# Tuning a nanobody against a bacterial cupin

The target is a cupin domain-containing protein from Pseudomonadota, possibly just one domain of it: MPIHTLHFAPAACAPNHPRWPVILYLGAIPADEDAARAFETRFAAHGWQGGWRGEVYPYVHYHAHAHEVLGVARGRARLRLGAEAGRTVEVGPGDGILLPAGTAHQCLSATADFEVVAAYPPGQSPDLQTAPATEAQRRAIADLPAPPTDPLLGTGGAVAAHWAGHPPVSAGSGKLATLSRERLS

The starting nanobody is: QVQLQESGGGLVQAGDSLRLSCAASGRTDSIKSVGWFRQAPGKEREFVAGINLSDGYTHYADFVKGRFTISRDNVKNTVYLQMNSLKPEDTAVYYCAASERHLAKFRVSSMDYWGQGTQVTVSS

Structure prediction before any mutation:
Amino acid sequence: MPIHTLHFAPAACAPNHPRWPVILYLGAIPADEDAARAFETRFAAHGWQGGWRGEVYPYVHYHAHAHEVLGVARGRARLRLGAEAGRTVEVGPGDGILLPAGTAHQCLSATADFEVVAAYPPGQSPDLQTAPATEAQRRAIADLPAPPTDPLLGTGGAVAAHWAGHPPVSAGSGKLATLSRERLS
Amino acid sequence: QVQLQESGGGLVQAGDSLRLSCAASGRTDSIKSVGWFRQAPGKEREFVAGINLSDGYTHYADFVKGRFTISRDNVKNTVYLQMNSLKPEDTAVYYCAASERHLAKFRVSSMDYWGQGTQVTVSS
Repeated sequence: MPIHTLHFAPAACAPNHPRWPVILYLGAIPADEDAARAFETRFAAHGWQGGWRGEVYPYVHYHAHAHEVLGVARGRARLRLGAEAGRTVEVGPGDGILLPAGTAHQCLSATADFEVVAAYPPGQSPDLQTAPATEAQRRAIADLPAPPTDPLLGTGGAVAAHWAGHPPVSAGSGKLATLSRERLS
Repeated sequence: QVQLQESGGGLVQAGDSLRLSCAASGRTDSIKSVGWFRQAPGKEREFVAGINLSDGYTHYADFVKGRFTISRDNVKNTVYLQMNSLKPEDTAVYYCAASERHLAKFRVSSMDYWGQGTQVTVSS
């Protein structure tokens, strides 16, 4: 299963996450399964909660108090991730999209049958934000902890690899990056 | 397994206000979106206003802008449509509808459950 990471700088209309990338899981659920139920089961097995099935809003929005995973159950869509600082991705059935708090997202276009399954880490609920982040919201985004589990891969996984709880890096501190690579190998 | 019951319709004069209520019963924890639709004689059922229960986001048809407000009472499992500045062209049967999905667009085909409807008649 190909896994991609996308880092976004802050945008004018949305903060994006200051440290953590969006994680894309291409073909996380096999095409010949009931992908919606499979995503729901997988997310719940890894402790992700508060889920729903539905659509992605067509305007730029983000959540300051929740990380969010989306599983594409049906159809195809073009999603803008990261607003003007981001990029457009095409997603289809079985793809997973993990959005760290603050990440702008919107649906630019979709097939009529497009449907996602969403879920959130324990105790997190999506607040709907459509305006530039306040200082308090930027702080909340930066301080929201990484979940203990990857929603698709469980313990370890891409969250452990890419959302590692590194402290803010002092200028020239490459030693933390070196240590992380050793643990990933 | 979800039942929806509208109330609050009636006969009013142009410029008056009405408040419609939609009470939900049964397996209400499965509902993610609630919408109001209307149907005038000889016309197709059309979207009026909608709300997503997870985030409270509201959506309105263009013809409604500024006159109607959708709201909810989670304790009573009830959604309201406050209709102000009513016009004769607002005369219709108003339906409450619910979906088990979080909706970006409130299409008739997206709704899983429907109420019986309540008549609103606005005379000039």

The site is a set of target loops bearing aromatic W52, Y57 and Y59, acidic E55 and hydrophobic L128. The nanobody reaches it with all three CDRs.

All structures and binding outcomes here are computed, and none has been tested in the lab. Numbering runs sequentially along each chain, without an antibody scheme. Mutations are always in the binder, and each design is compared with the parent sequence, the best one so far.

## 1. What does S33A+S54V+K105G do?

Binder S33 in CDR1 and S54 in CDR2 have no stable target contacts. K105 in CDR3 hydrogen bonds through its backbone to target E55.

Prediction: The trio is expected to help, and becomes the parent sequence. V54 packs against target W52 and P126, G105 keeps the backbone bond, and A33 stays out of contact. The new hydrophobic packing is a plausible cause, though no mutation is tested alone.

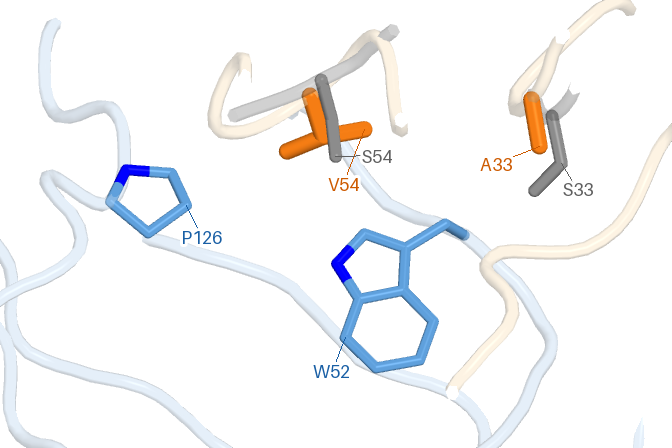
S54V and S33A near target W52 and P126, with old side chains gray, new ones orange and target residues blue. These views use one predicted model apiece and draw its polar contacts as dashes; some don't hold up in repeat predictions, and the text doesn't count them.

## 2. How does V54Y affect binding?

Tyrosine puts a large ring where binder V54 meets target W52 and P126.

Prediction: This design is predicted to bind more weakly. Y54 keeps both partners and adds target Y120, so lost contacts do not explain it. The rigid ring may fit this patch less comfortably.

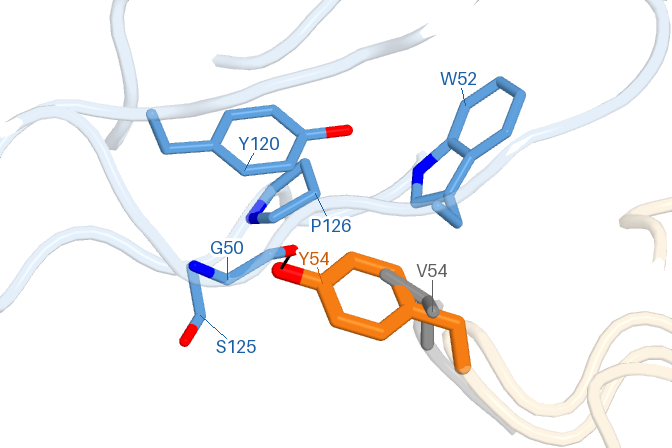
V54Y with target W52, Y120 and P126.

## 3. What happens with L103R?

Binder L103, in CDR3, only grazes target E55 and Y57.

Prediction: Binding is expected to stay about the same, so leucine remains. R103 packs on target W52 and Y57, forms a salt bridge with E68 and hydrogen bonds to Y120. But the nanobody shifts: its K32 and V54 leave target W52, and V54 also leaves P126. Gains and losses seem to cancel.

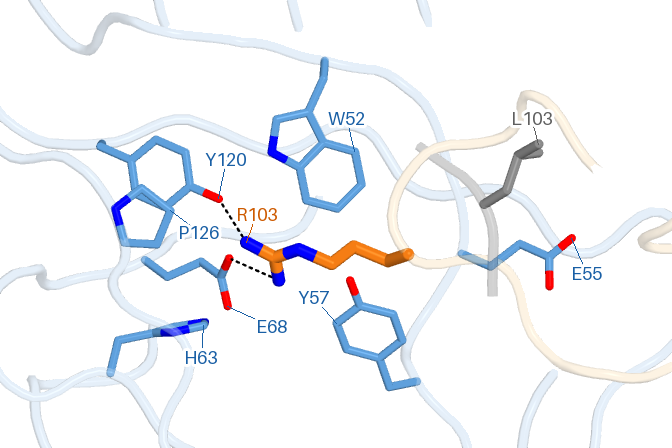
L103R with target W52, Y57, E68 and Y120.

## 4. What about R101M+L103D+G105N?

In CDR3, R101 lies against target G54 and forms salt bridges with E55 and E115. Binder L103 makes only glancing contact, and the G105 backbone bonds to target E55.

Prediction: The combination is expected to hurt badly. M101 and D103 find no stable partners, N105 rests against target E55, and the pose moves, costing binder A104 its backbone bond to E55. Removing a positive charge and adding a negative one probably suits this acidic patch poorly, though the effects cannot be separated.

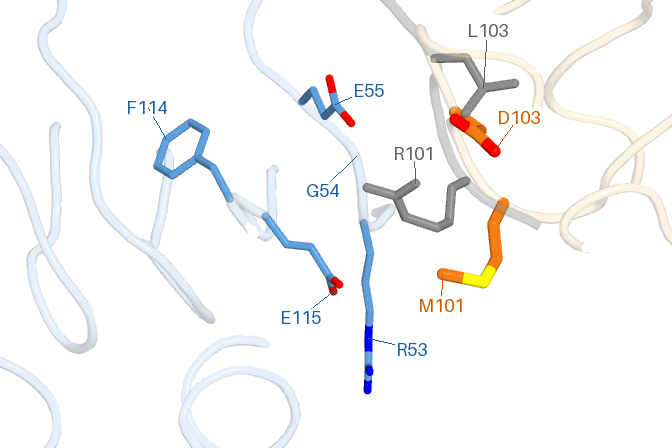
R101M and L103D with target G54, E55 and E115.

## 5. What does L53F change?

Binder L53 sits in CDR2 with no lasting target contact.

Prediction: The design is predicted to bind more tightly, and F53 joins the parent sequence. It makes no stable target contact either, so the contacts offer no explanation. It might help shape its own loop.

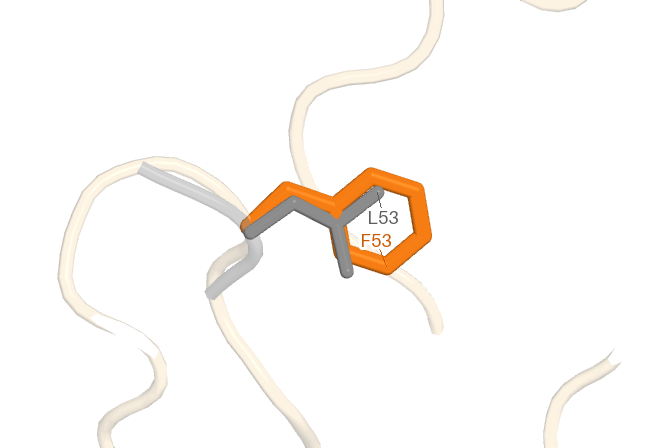
L53F, with no target residue close enough to draw.

## 6. How does L103F fare?

An aromatic ring replaces the binder leucine that brushes target E55 and Y57.

Prediction: Much weaker binding is predicted. F103 packs on target W52 and Y57, while binder K32 loses W52 and V54 loses both W52 and P126. Arginine caused the same losses, but may have offset them with polar bonds that phenylalanine's side chain cannot make.

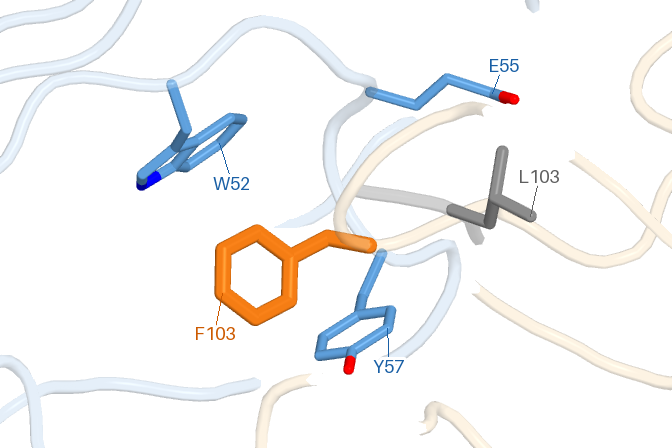
L103F with target W52, E55 and Y57.

## 7. And L103G?

Glycine removes the binder side chain that lightly touches target E55 and Y57.

Prediction: This is expected to hurt. G103 forms a backbone-to-backbone hydrogen bond with target Y57, but the pose shifts and binder K32 and V54 again lose their packing. Despite its slight contact, leucine may help position CDR3.

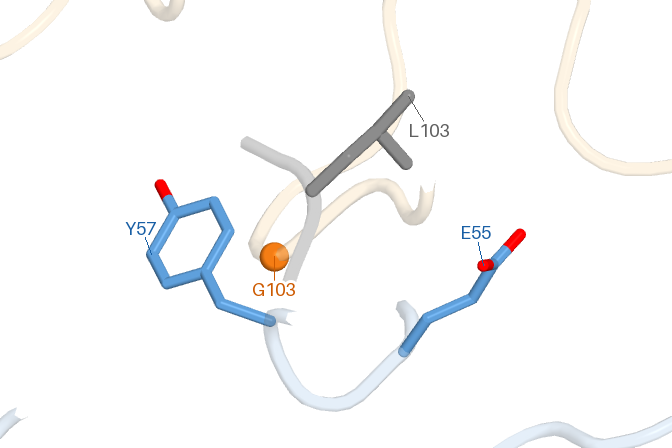
L103G with target E55 and Y57, the old binder overlaid on the new pose.

## 8. What comes of V54F+D55Y+G105R?

Binder V54 packs on target W52 and P126. Its neighbor D55 touches and hydrogen bonds to target Y57, and the G105 backbone bonds to target E55.

Prediction: This design is predicted to bind far more weakly. R105 keeps the backbone bond, but F54 now meets target G51 and W52, and Y55 leaves target Y57 for S125 and P126. Binder K32 also loses target W52. Adjacent rings may crowd CDR2, though no single mutation can be blamed.

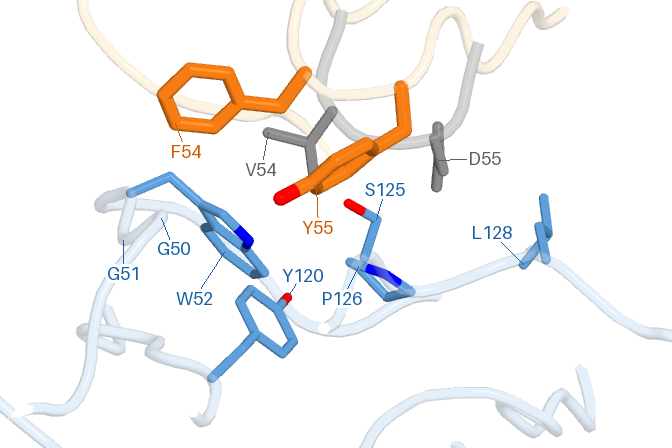
D55Y and V54F with target G51, W52, S125 and P126.

## 9. What is the effect of L103M?

Methionine is a flexible hydrophobic alternative to binder L103, which skims target E55 and Y57.

Prediction: The swap is expected to hurt. M103 touches the same residues just as lightly, but binder R101 loses its salt bridge to target E55. Position 103 again seems to influence contacts elsewhere.

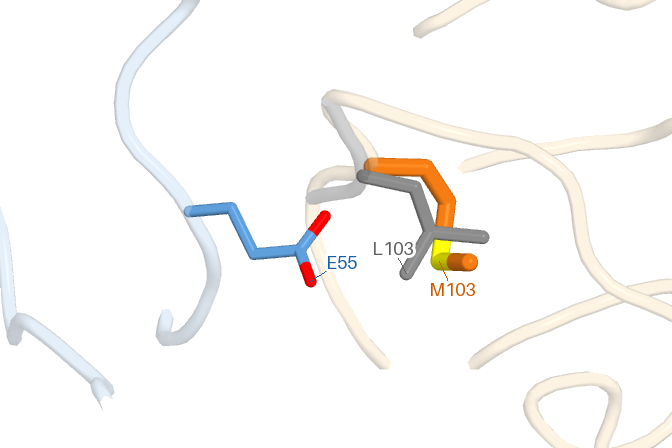
L103M beside target E55.

## 10. What follows from Y57G?

The binder's own Y57, in CDR2, packs against target Y57, Y59 and L128.

Prediction: Tighter binding is predicted, and G57 enters the parent sequence. Glycine makes only faint contact, and binder H102 stops packing on target Y57, but binder H59 gains a hydrogen bond to target Y59. Removing the ring may let that histidine approach or let the loop relax.

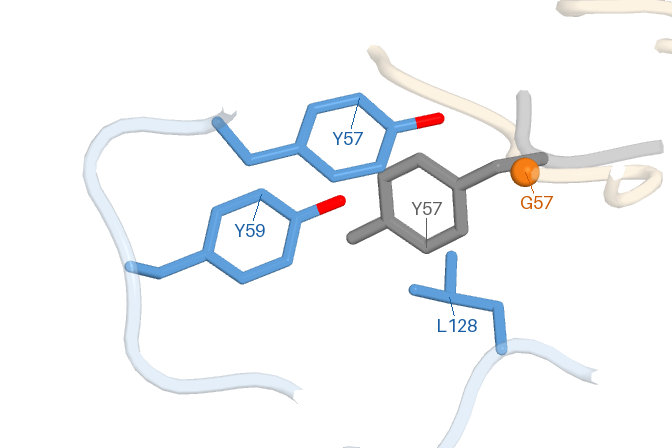
Binder Y57G with target Y57, Y59 and L128.

## 11. What does D55R+H59R+L103R do?

Binder D55 hydrogen bonds to target Y57 and packs on it, P126 and L128. Binder H59 touches target Y57 and bonds to Y59, while L103 grazes target E55 and Y57.

Prediction: Together they are expected to hurt severely. R55 bonds to target S125 instead, R59 merely packs on target Y59, and R103 meets target W52 and Y57. The pose shifts, and binder N52 loses its bond to target Y57. L103R alone was roughly neutral in an earlier parent, so the disrupted CDR2 hydrogen bonds are the likelier cause.

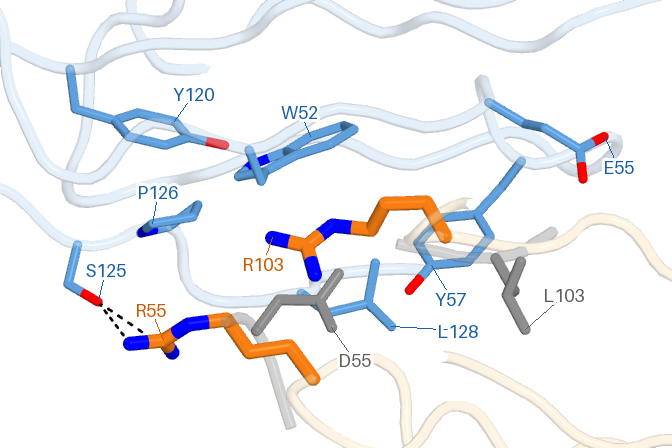
D55R and L103R with target W52, Y57, S125 and P126.

## 12. How does D55W play out?

Tryptophan replaces the binder aspartate that bonds to target Y57 and nestles against P126 and L128.

Prediction: The design is predicted to bind much more weakly. W55 keeps the packing and adds target H63, but the bond to target Y57 goes, as does binder H59's bond to target Y59. Extra surface apparently cannot replace them.

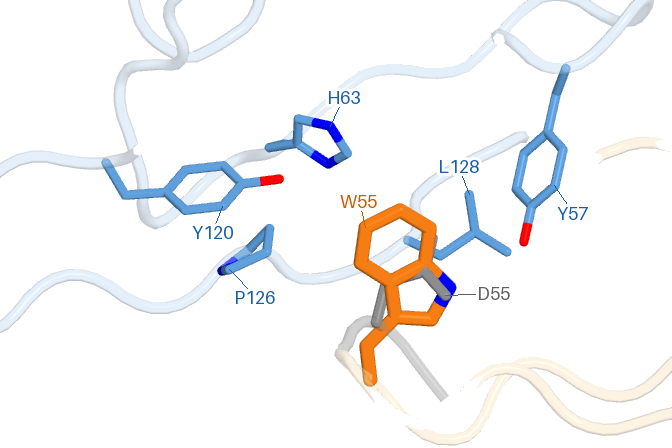
D55W with target Y57, H63, P126 and L128.

## 13. What about V54M?

In the current parent sequence, V54 packs on target W52, Y120 and P126.

Prediction: Little change in binding is expected, and valine stays. M54 keeps those partners and adds target G50. A flexible chain may adapt to this patch better than tyrosine's ring did.

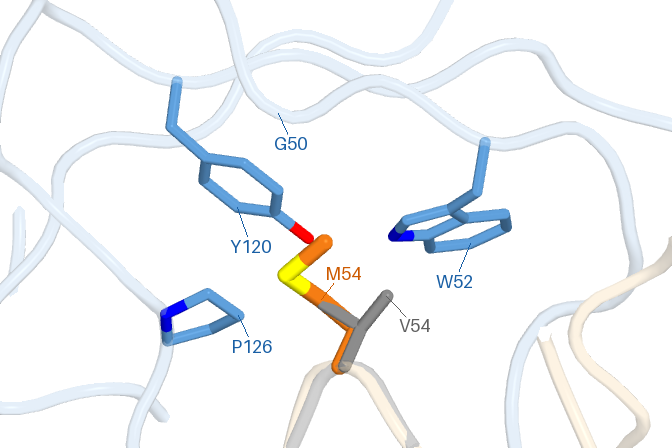
V54M with target G50, W52, Y120 and P126.

## 14. What happens with R101K?

Binder R101 rests on target G54 and forms a salt bridge with E115, close to the like charge of target R74.

Prediction: The two are predicted to bind about equally, so arginine stays. K101 packs on target R53 and keeps the E115 salt bridge, suggesting that either positive side chain serves.

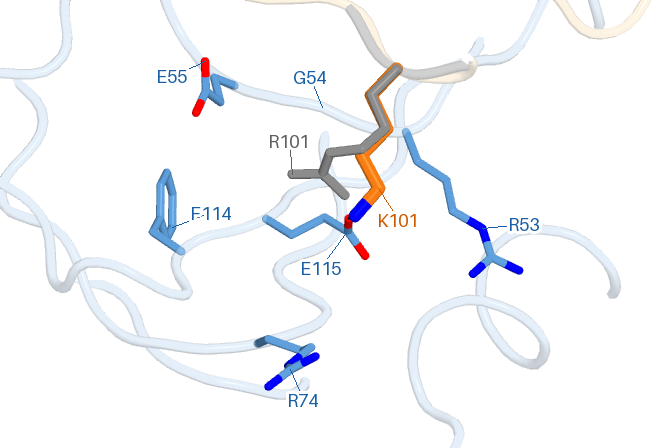
R101K with target R53, G54, R74 and E115.

## 15. What does D55Y do alone?

Binder D55 still hydrogen bonds to target Y57 and touches P126 and L128.

Prediction: On its own, it is expected to hurt. Y55 spreads onto target H63 and D127 but, like tryptophan, loses the bond to target Y57 and costs binder H59 its bond to target Y59. A small polar residue seems to suit this spot.

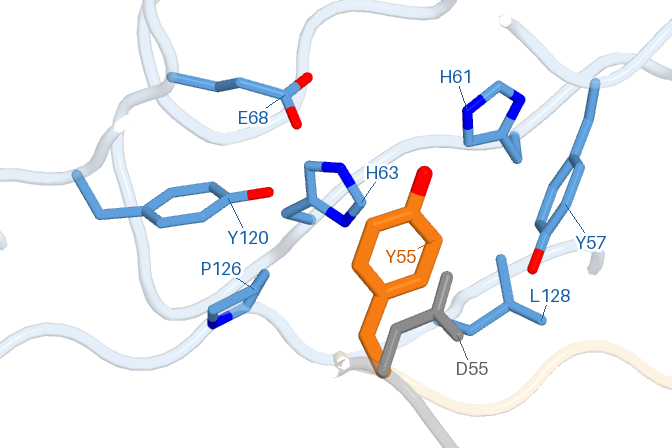
D55Y with target Y57, H63, P126 and L128.

## 16. How does R107K compare?

Binder R107, in CDR3, forms a salt bridge with target E55.

Prediction: Predicted binding hardly moves, and arginine is kept. K107 has no stable target contact, so this salt bridge may contribute little.

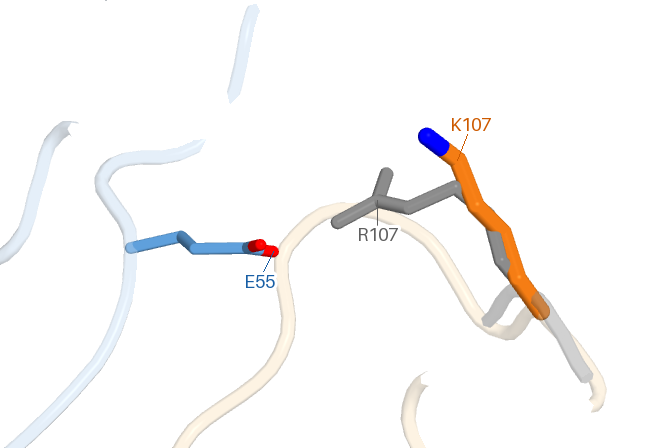
R107K near target E55.

## What does this target want from a binder?

The best sequence is design 10, which carries S33A+L53F+S54V+Y57G+K105G. It has a confidently modelled interface and is predicted to bind far more tightly than the start: QVQLQESGGGLVQAGDSLRLSCAASGRTDSIKAVGWFRQAPGKEREFVAGINFVDGGTHYADFVKGRFTISRDNVKNTVYLQMNSLKPEDTAVYYCAASERHLAGFRVSSMDYWGQGTQVTVSS

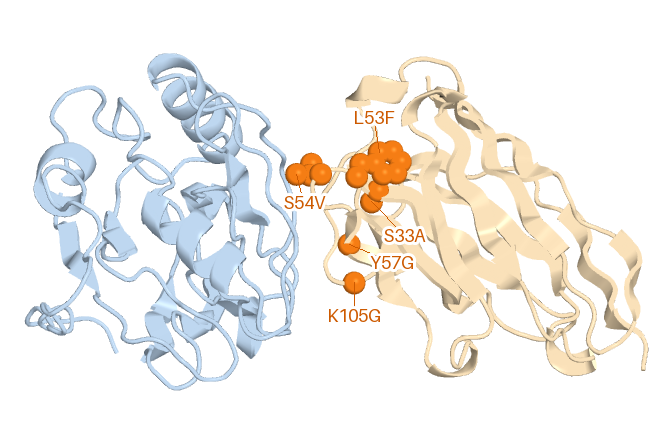
The final complex, with the target pale blue, the binder pale orange and side chains that differ from the start as orange spheres.

In CDR2, the predictions favor compact polar residues facing the target's tyrosines: binder N52 and D55 bond to target Y57, and binder H59 to target Y59. They also favor glycine at binder position 57, phenylalanine at 53, and valine or methionine at 54, against target W52, Y120 and P126.

In CDR3, binder H102 pairs its backbone with target R53 and E55 and packs on W52, as does K32 from CDR1. The backbones of binder A104 and G105 also hold target E55. The predictions favor a positive charge at 101, facing target E115, and leucine at 103, where only arginine matches it. Position 107 accepts arginine or lysine.

The models argue against aromatic rings at binder positions 54, 55 and 103, against stripping positive charge from CDR3's acidic contact patch, and against extra packing that costs the hydrogen bonds to target Y57 and Y59.